Substitutions in a minibinder against a RiboL-PSP-HEPN domain-containing protein

A tryptophan, the second of an adjacent pair in a loop, marked the binding site on the RiboL-PSP-HEPN domain-containing protein from Desulfobacter sp. The starting 90-residue minibinder rested its first and third helices against this loop, with the third also crossing a neighboring helical surface. All structures and binding outcomes were computed, not measured.

Target sequence: MDIEFFLKERTKFTRYFHENASKPFIGIMNAIDNGDSPYNDPPYSEDGEPPFLNEWLEANDAYNSVGLASLSMLSSALQLYLSCWADRFERIDKPLKRTNKKGWLYAYKKITENFGVDYSQCPVDFEVIEQIVLARNRTQHEEDITSNRIQHSKKDLSRHPSPHFVSDLDMKTLLKDDNSWWMMPQVYIDKKKLEDTVQVIEKFCFWLEREYERILTPN

Starting binder: MKDLEKIYKAAEKIAKKLKEAEESGEGDEEEDEQLIKEFKKIMKQIKEEIKKTSGKDDEEAYEERQELYRAYRQIKKMLVKFEKLLKEKK

Predicted starting complex, target first:
């Protein structure tokens, strides 16, 4: 079975999904910004609030939600790859424990290490892999059940003070002085960030595939 | 970008003062009214900055508009919360 081919098919679909699912929301934000129909007749505002503020922010939240769904697809593809990696050794050895207190990523990390994979040689930043896996677990106890905002939590920022999925602007403004308590940085996944993330996943999995081949071909 | 950083620093300073006033339960009515004026000034500045990005379609202008919209909503939310607290004290 060509596992590398099937991984690439999954990452190809993730790119396709993100590009096409995000277009309507980009279109809404652009229409508001340009004053295009149906946003060409803004309501009067006594407070001087920017017209269509809530609609713009809802479209932006939806756009970022498409990004999070895309990371969830990548996380699932990674989990499936690691399962296939471990399955090949179960044909040669005893059944492997695939659960861990810290989650499935660390269980597979232990499995790969037990078979001789040296993570000091990992070609990608493993903290990025961790953040991809945790992205769909960014739902938190919300005090306001109507909130659909996609924000980094204080807990996540203490683990990763320079998070990968953050805009350059939020990094320079909200995270610069450790004073993001009044406005939390938003999870940020545009087309470029998604492409970089796909390459991280593919590099990591292809590296593990080479390690599998090396382990099976002892000197 | 320089203007956005100045707006955020001013908003952060005022938000810190409001948080301290809320936690202590102590407040001077004249200081509270001045803080409200400062919040409203910042919201007006944000609206002006949003207008400056209007008609620009590059990625940097898009990102700046996003942050300005988010900042406006957050500052308005804090102002509404603060005004409610002052009303309850009277």
């Amino acid at each position: 079975m060509d596992i590398e081919f099937f991984l690439k098919e999954r990452t190809k679909f993730t790119r396709y999904f993100h590009e096409n699912a995000s277009k309507p929301f980009i279109g809404i934000m652009n229409a508001i910004d340009n004053g295009d129909s149906p946003y060409n007749d803004p309501p009067y505002s006594e407070d001087g609030e920017p017209p269509f503020l809530n609609e713009w922010l809802e479209a932006n939240d939806a756009y970022n939600s498409v990004g999070l769904a895309s990371l969830s697809m990548l996380s699932s593809a990674l989990q499936l790859y690691l399962s296939c990696w471990a399955d090949r050794f179960e044909r040669i050895d005893k059944p492997l424990k695939r659960t861990n207190k810290k989650g499935w990523l660390y269980a597979y990390k232990k499995i790969t290490e037990n078979f001789g994979v040296d993570y000091s040689q990992c070609p990608v930043d493993f903290e990025v892999i961790e953040q991809i896996v945790l992205a769909r677990n960014r739902t938190q106890h919300e005090e306001d059940i109507t909130s659909n905002r996609i924000q980094h939590s204080k807990k996540d920022l203490s683990r990763h003070p320079s998070p990968h999925f953050v805009s350059d602007l939020d990094m320079k403004t909200l995270l610069k002085d450790d004073n993001s308590w009044w406005m939390m940085p938003q999870v940020y996944i545009d087309k470029k960030k998604l492409e970089d993330t796909v390459q991280v996943i593919e590099k990591f999995c292809f590296w593990l595939e080479r390690e599998y081949e090396r382990i099976l071909t002892p000197n | 970008m320089k203007d956005l950083e100045k707006i955020y620093k001013a908003a952060e300073k005022i938000a810190k003062k409001l948080k301290e006033a809320e936690e202590s339960g102590e407040g001077d009515e004249e200081e509270d009214e001045q803080l409200i004026k400062e919040f409203k000034k910042i919201m007006k500045q944000i609206k002006e900055e949003i207008k400056k990005t209007s008609g620009k379609d590059d990625e940097e202008a898009y990102e700046e508009r996003q942050e300005l919209y988010r900042a406006y909503r957050q500052i308005k939310k804090m102002l509404v919360k603060f005004e409610k607290l002052l009303k309850e004290k009277k």

Each variant was made from, and compared with, the working design, meaning the best so far. Substituted residues belong to the binder, and their contact partners to the target.

The first variant carried K47R in helix 2, where lysine had packed against target Gly48 and hydrogen-bonded to its backbone. Predicted binding was stronger, and this became the working design. Arginine made the same contacts, and small packing changes elsewhere did not clearly explain the gain.

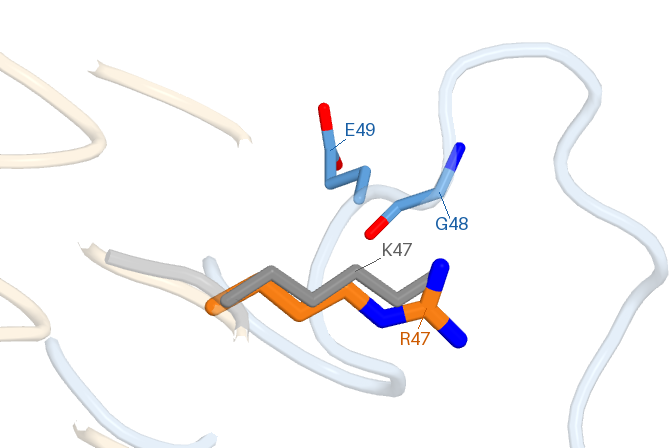
K47R beside target Gly48 and Glu49, with the old side chain gray, the new one orange and target residues blue. The close-ups each come from a single predicted structure, whose polar contacts are dashed; the discussion ignores those that don't recur across predictions.

Y8F was paired with E63K. In helix 1, Tyr8 had packed on target Thr173, Leu174, Trp182 and Met183, while Glu63 in helix 3 had hydrogen-bonded to Tyr188 near the like-charged Asp190. The variant ranked lower. Lysine formed a salt bridge with Asp190 but lost the hydrogen bond, and phenylalanine traded Leu174 and Trp182 for Leu169. Either loss may have outweighed the new charge pairing.

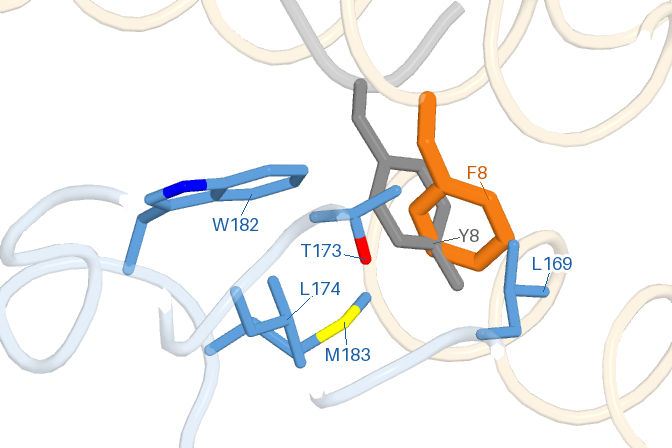
Y8F with target Leu169, Thr173, Leu174, Trp182 and Met183.

E5Y and K16W both altered helix 1, where Glu5 had grazed target Lys172 and Thr173, and Lys16 had rested on Trp181. Predicted affinity was far lower. Tyrosine packed on Thr173 and Lys176 and hydrogen-bonded to Asp177, while tryptophan stayed on Trp181. Binder Gln66, however, lost its hold on target Asn60, suggesting that the added bulk disturbed the seating of helix 3.

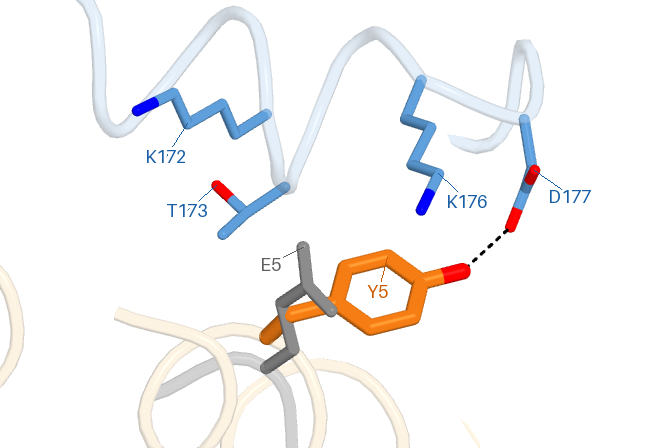
E5Y with target Lys172, Thr173, Lys176 and Asp177.

Y69M replaced a helix 3 tyrosine that had packed against target Pro50, Leu53, Trp56 and Leu57. It was predicted to impair binding. Methionine reached neither leucine, the binder shifted, and its Gln66 again parted from Asn60. The broad ring probably covered this hydrophobic patch better than a narrow, flexible chain could.

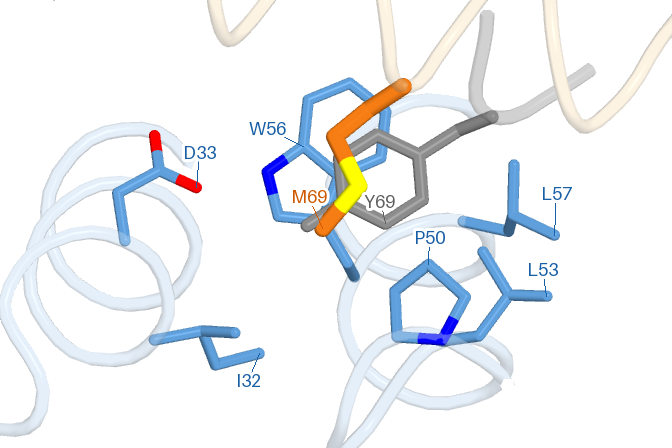
Y69M with target Ile32, Asp33, Pro50, Leu53, Trp56 and Leu57.

Y62N and Y72W came together in helix 3. Tyr62 had only brushed target Asp33, whereas Tyr72 had lain on Glu49, Pro50 and Leu53. Predicted binding was essentially unchanged, so neither was kept. Asparagine found no stable partner, and tryptophan added Asp47 to the tyrosine's contacts. Both could have been neutral, or their effects could have canceled.

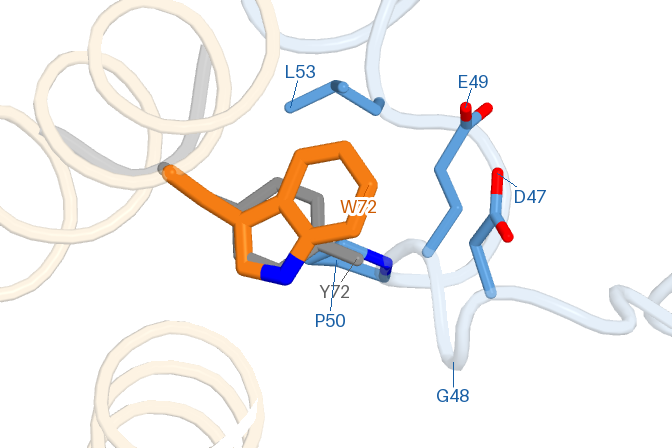
Y72W with target Asp47, Gly48, Glu49, Pro50 and Leu53.

Y72E altered the same tyrosine, alongside K76A, which replaced a lysine salt-bridged to target Glu49. This variant was predicted to bind far worse, and its position on the target could not be modeled reliably. Removing a ring and a positive charge while adding a carboxylate near Asp47 and Glu49 plausibly exchanged attraction for repulsion.

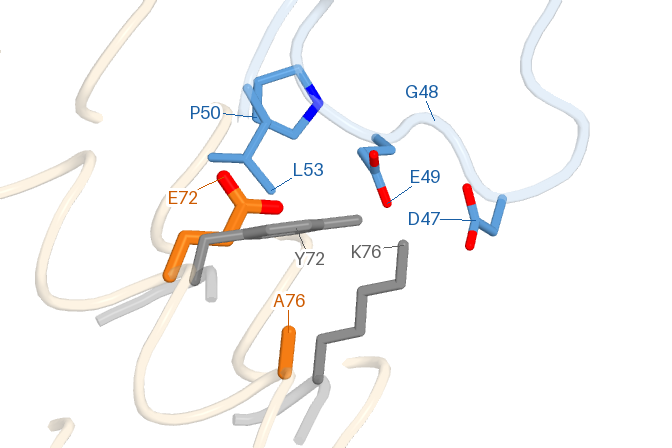
Y72E and K76A, laid onto the earlier design's pose, with target Asp47, Gly48, Glu49, Pro50 and Leu53.

M1L was combined with R70Y. The terminal Met1 had packed on target Leu169 and Lys172. In helix 3, Arg70 had formed a salt bridge with Asp170, hydrogen-bonded to the Met184 backbone and packed on Met183 and Gln186. Predicted affinity was higher, and both were carried forward. Leucine made only glancing contact, but tyrosine packed on Leu57, Arg149 and Met183 and hydrogen-bonded to Asn60 and Asp61. A ring with a polar tip seemed suited to this mixed surface, although its effect was not isolated.

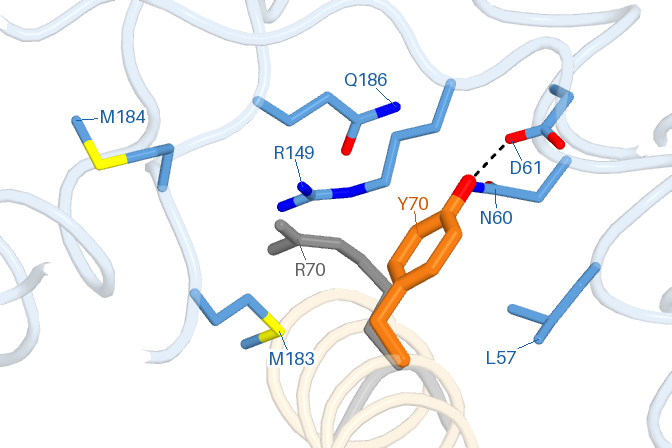
R70Y with target Leu57, Asn60, Asp61, Arg149, Met183, Met184 and Gln186.

K19Q changed a helix 1 lysine that had lain against target Trp181. Predicted binding was weaker. Glutamine scarcely reached the ring, and binder Ile75 lost contact with Trp182. Lysine's longer chain may have covered the indole better in this setting.

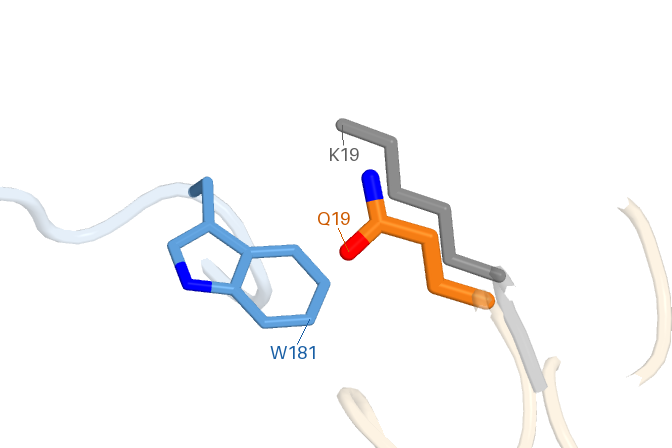
K19Q beside target Trp181.

I75W enlarged a helix 3 residue already packed on target Trp182. The variant ranked lower. The new ring found no additional partner, and crowding was possible, but the contacts did not account for the decline.

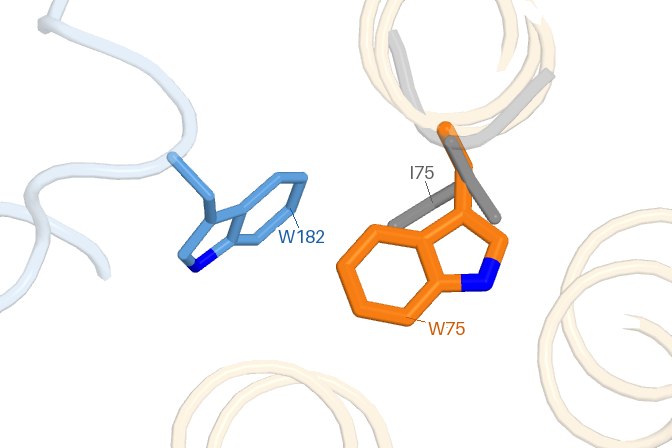
I75W beside target Trp182.

E64Q and E67F replaced two glutamates in helix 3. Glu64 had skimmed target Leu169, and Glu67 had packed on it close to the like-charged Asp170. The pair was predicted to improve binding and entered the working design. Glutamine remained peripheral, while phenylalanine packed on Leu169, Thr173, Leu174 and Met183. Binder Tyr70 also switched its hydrogen bonding to target Gln151. Filling a largely nonpolar patch and relieving repulsion were the likely reasons, though the substitutions were not separated.

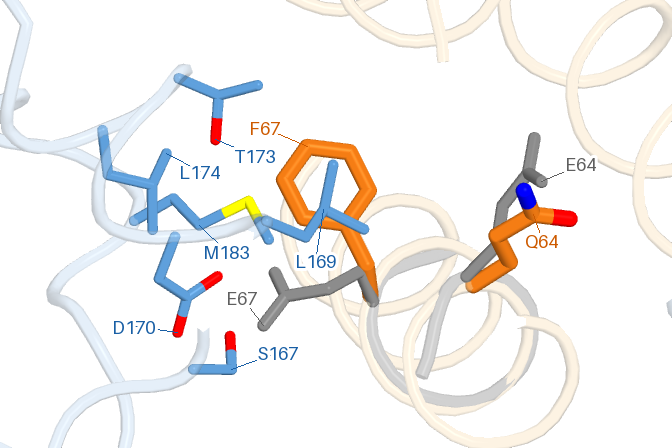
E67F and E64Q with target Ser167, Leu169, Asp170, Thr173, Leu174 and Met183.

Q74N shortened a helix 3 glutamine that had packed on target Trp182 and hydrogen-bonded to its backbone. Predicted affinity held about level, and the glutamine stayed. Asparagine lost the packing but preserved the hydrogen bond, perhaps the more useful of the two interactions.

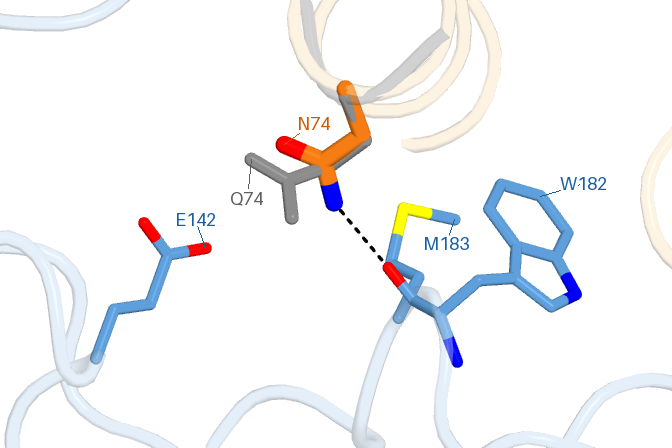
Q74N with target Glu142, Trp182 and Met183.

Q74R changed that glutamine again, this time with E63Y, where glutamate had rested on target Ser167 and Tyr188. The combination was predicted to bind worse. Both new residues retained the old contacts, but binder Phe67 lost target Thr173 and Leu174, and binder Tyr70 lost its bond to Gln151. The larger side chains may have unsettled the residues between them.

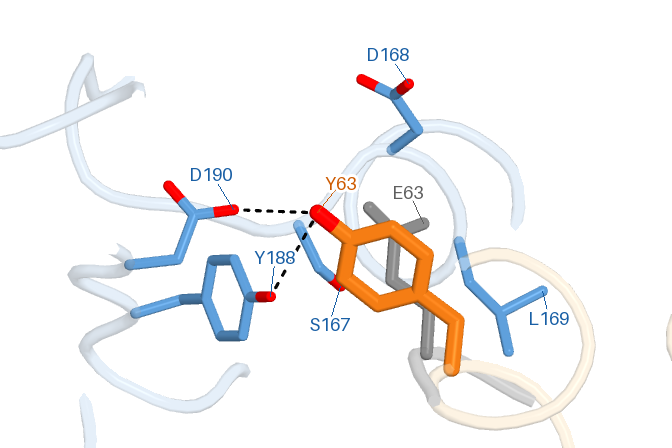
E63Y with target Ser167, Asp168, Leu169, Tyr188 and Asp190.

A15F in helix 1 and M78F in helix 3 replaced residues that had each touched target Trp181 and Trp182. The ranking barely moved, and the pair was set aside. Phe15 packed on both tryptophans, whereas Phe78 made no lasting contact, so a gain at one position may have offset a loss at the other.

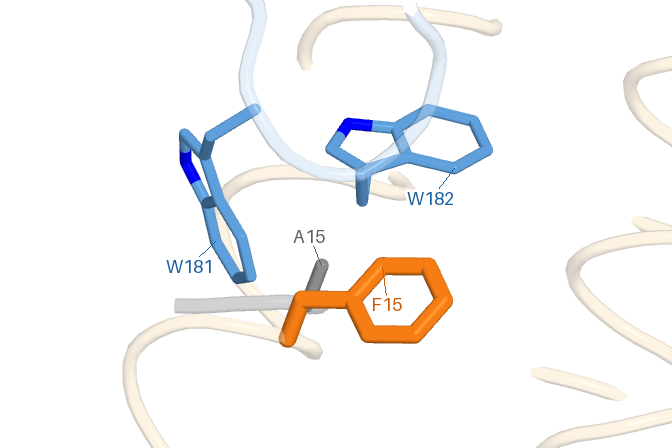
A15F beside target Trp181 and Trp182.

Y69V and Y70T removed adjacent rings from helix 3. Tyr69 had covered the patch around target Trp56, and Tyr70 had packed on Arg149 and Met183 and hydrogen-bonded to Gln151. Predicted binding was much weaker. Valine lost Pro50 and Trp56, threonine lost the hydrogen bond, and binder Arg47 left target Gly48. The short, branched side chains probably filled the interface poorly, and they also favor helices less.

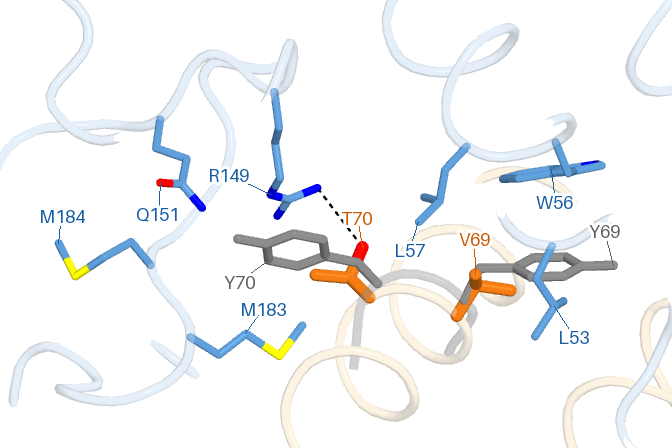
Y69V and Y70T with target Leu53, Trp56, Leu57, Arg149, Gln151, Met183 and Met184.

Y72W returned, now with E63Q. Tyr72 had still lain on target Glu49, Pro50 and Leu53, and Glu63 on Ser167 and Tyr188. The variant ranked higher and became the working design. Tryptophan extended to Gly48, while glutamine hydrogen-bonded to Tyr188 and the Leu169 backbone. Unlike glutamate, an amide can donate hydrogen bonds and brings no charge toward Asp190. The earlier neutral variant containing Y72W hinted at a role for glutamine, but neither substitution was tested alone.

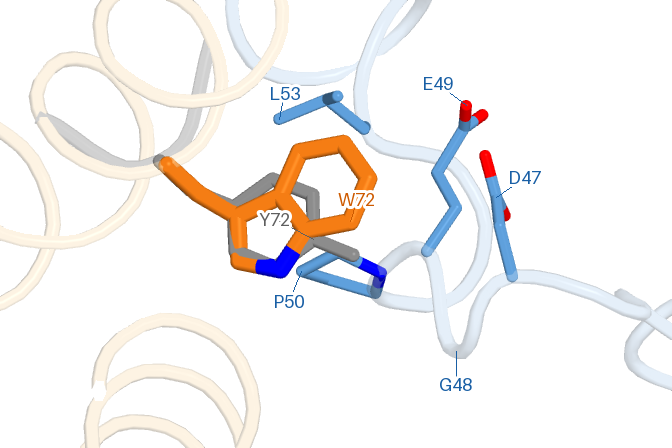
Y72W with target Asp47, Gly48, Glu49, Pro50 and Leu53.

K19Q was repeated in this background, where the lysine again lay on target Trp181. Predicted binding showed little change, and it was not adopted. Glutamine now maintained the packing, suggesting that its earlier cost depended on the surrounding interface.

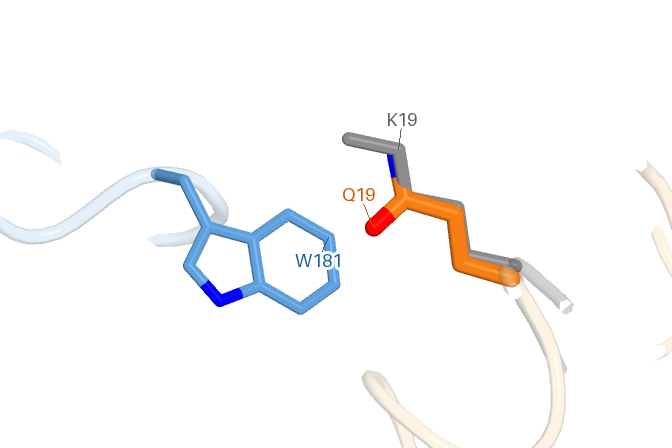
K19Q beside target Trp181.

The best design overall carried M1L, K47R, E63Q, E64Q, E67F, R70Y and Y72W. It ranked far higher than the start, and its interface was modeled with confidence.

Final binder: LKDLEKIYKAAEKIAKKLKEAEESGEGDEEEDEQLIKEFKKIMKQIREEIKKTSGKDDEEAYQQRQFLYYAWRQIKKMLVKFEKLLKEKK

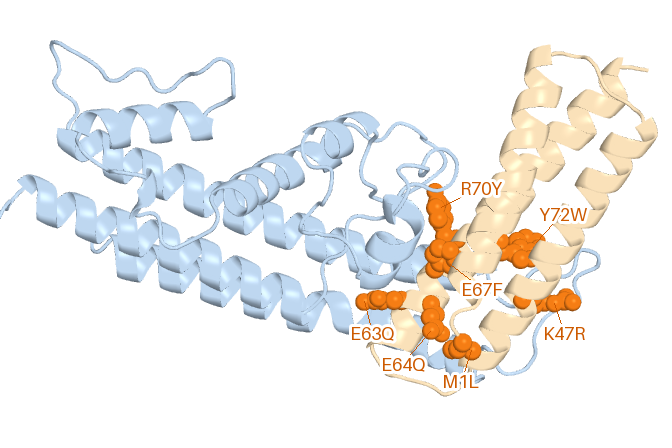
The final complex, with the target pale blue, the binder pale orange and side chains that differ from the start as orange spheres.

The predictions favored an aromatic face on helix 3 of the binder: Phe67 against target Leu169, Leu174 and Met183; Tyr69 across Pro50, Leu53, Trp56 and Leu57; Tyr70 between Arg149, Gln151 and Met183; and tyrosine or tryptophan at 72 over Glu49 and Pro50. Only position 69 was tested by itself. Around this face, the favored binder residues were a neutral amide at 63 near target Tyr188, glutamine or asparagine at 74 for the Trp182 backbone, and Arg47 and Lys76 beside the acidic loop from Asp47 to Glu49. Binder Tyr8 and Ile75 remained packed on Trp182, with Lys19 on Trp181.

The predictions argued against smaller side chains in place of the central rings, and against negative charge facing the acidic loop or Asp170. They also gave no support to extra bulk around the paired tryptophans, where larger rings came only in variants of similar or lower predicted affinity.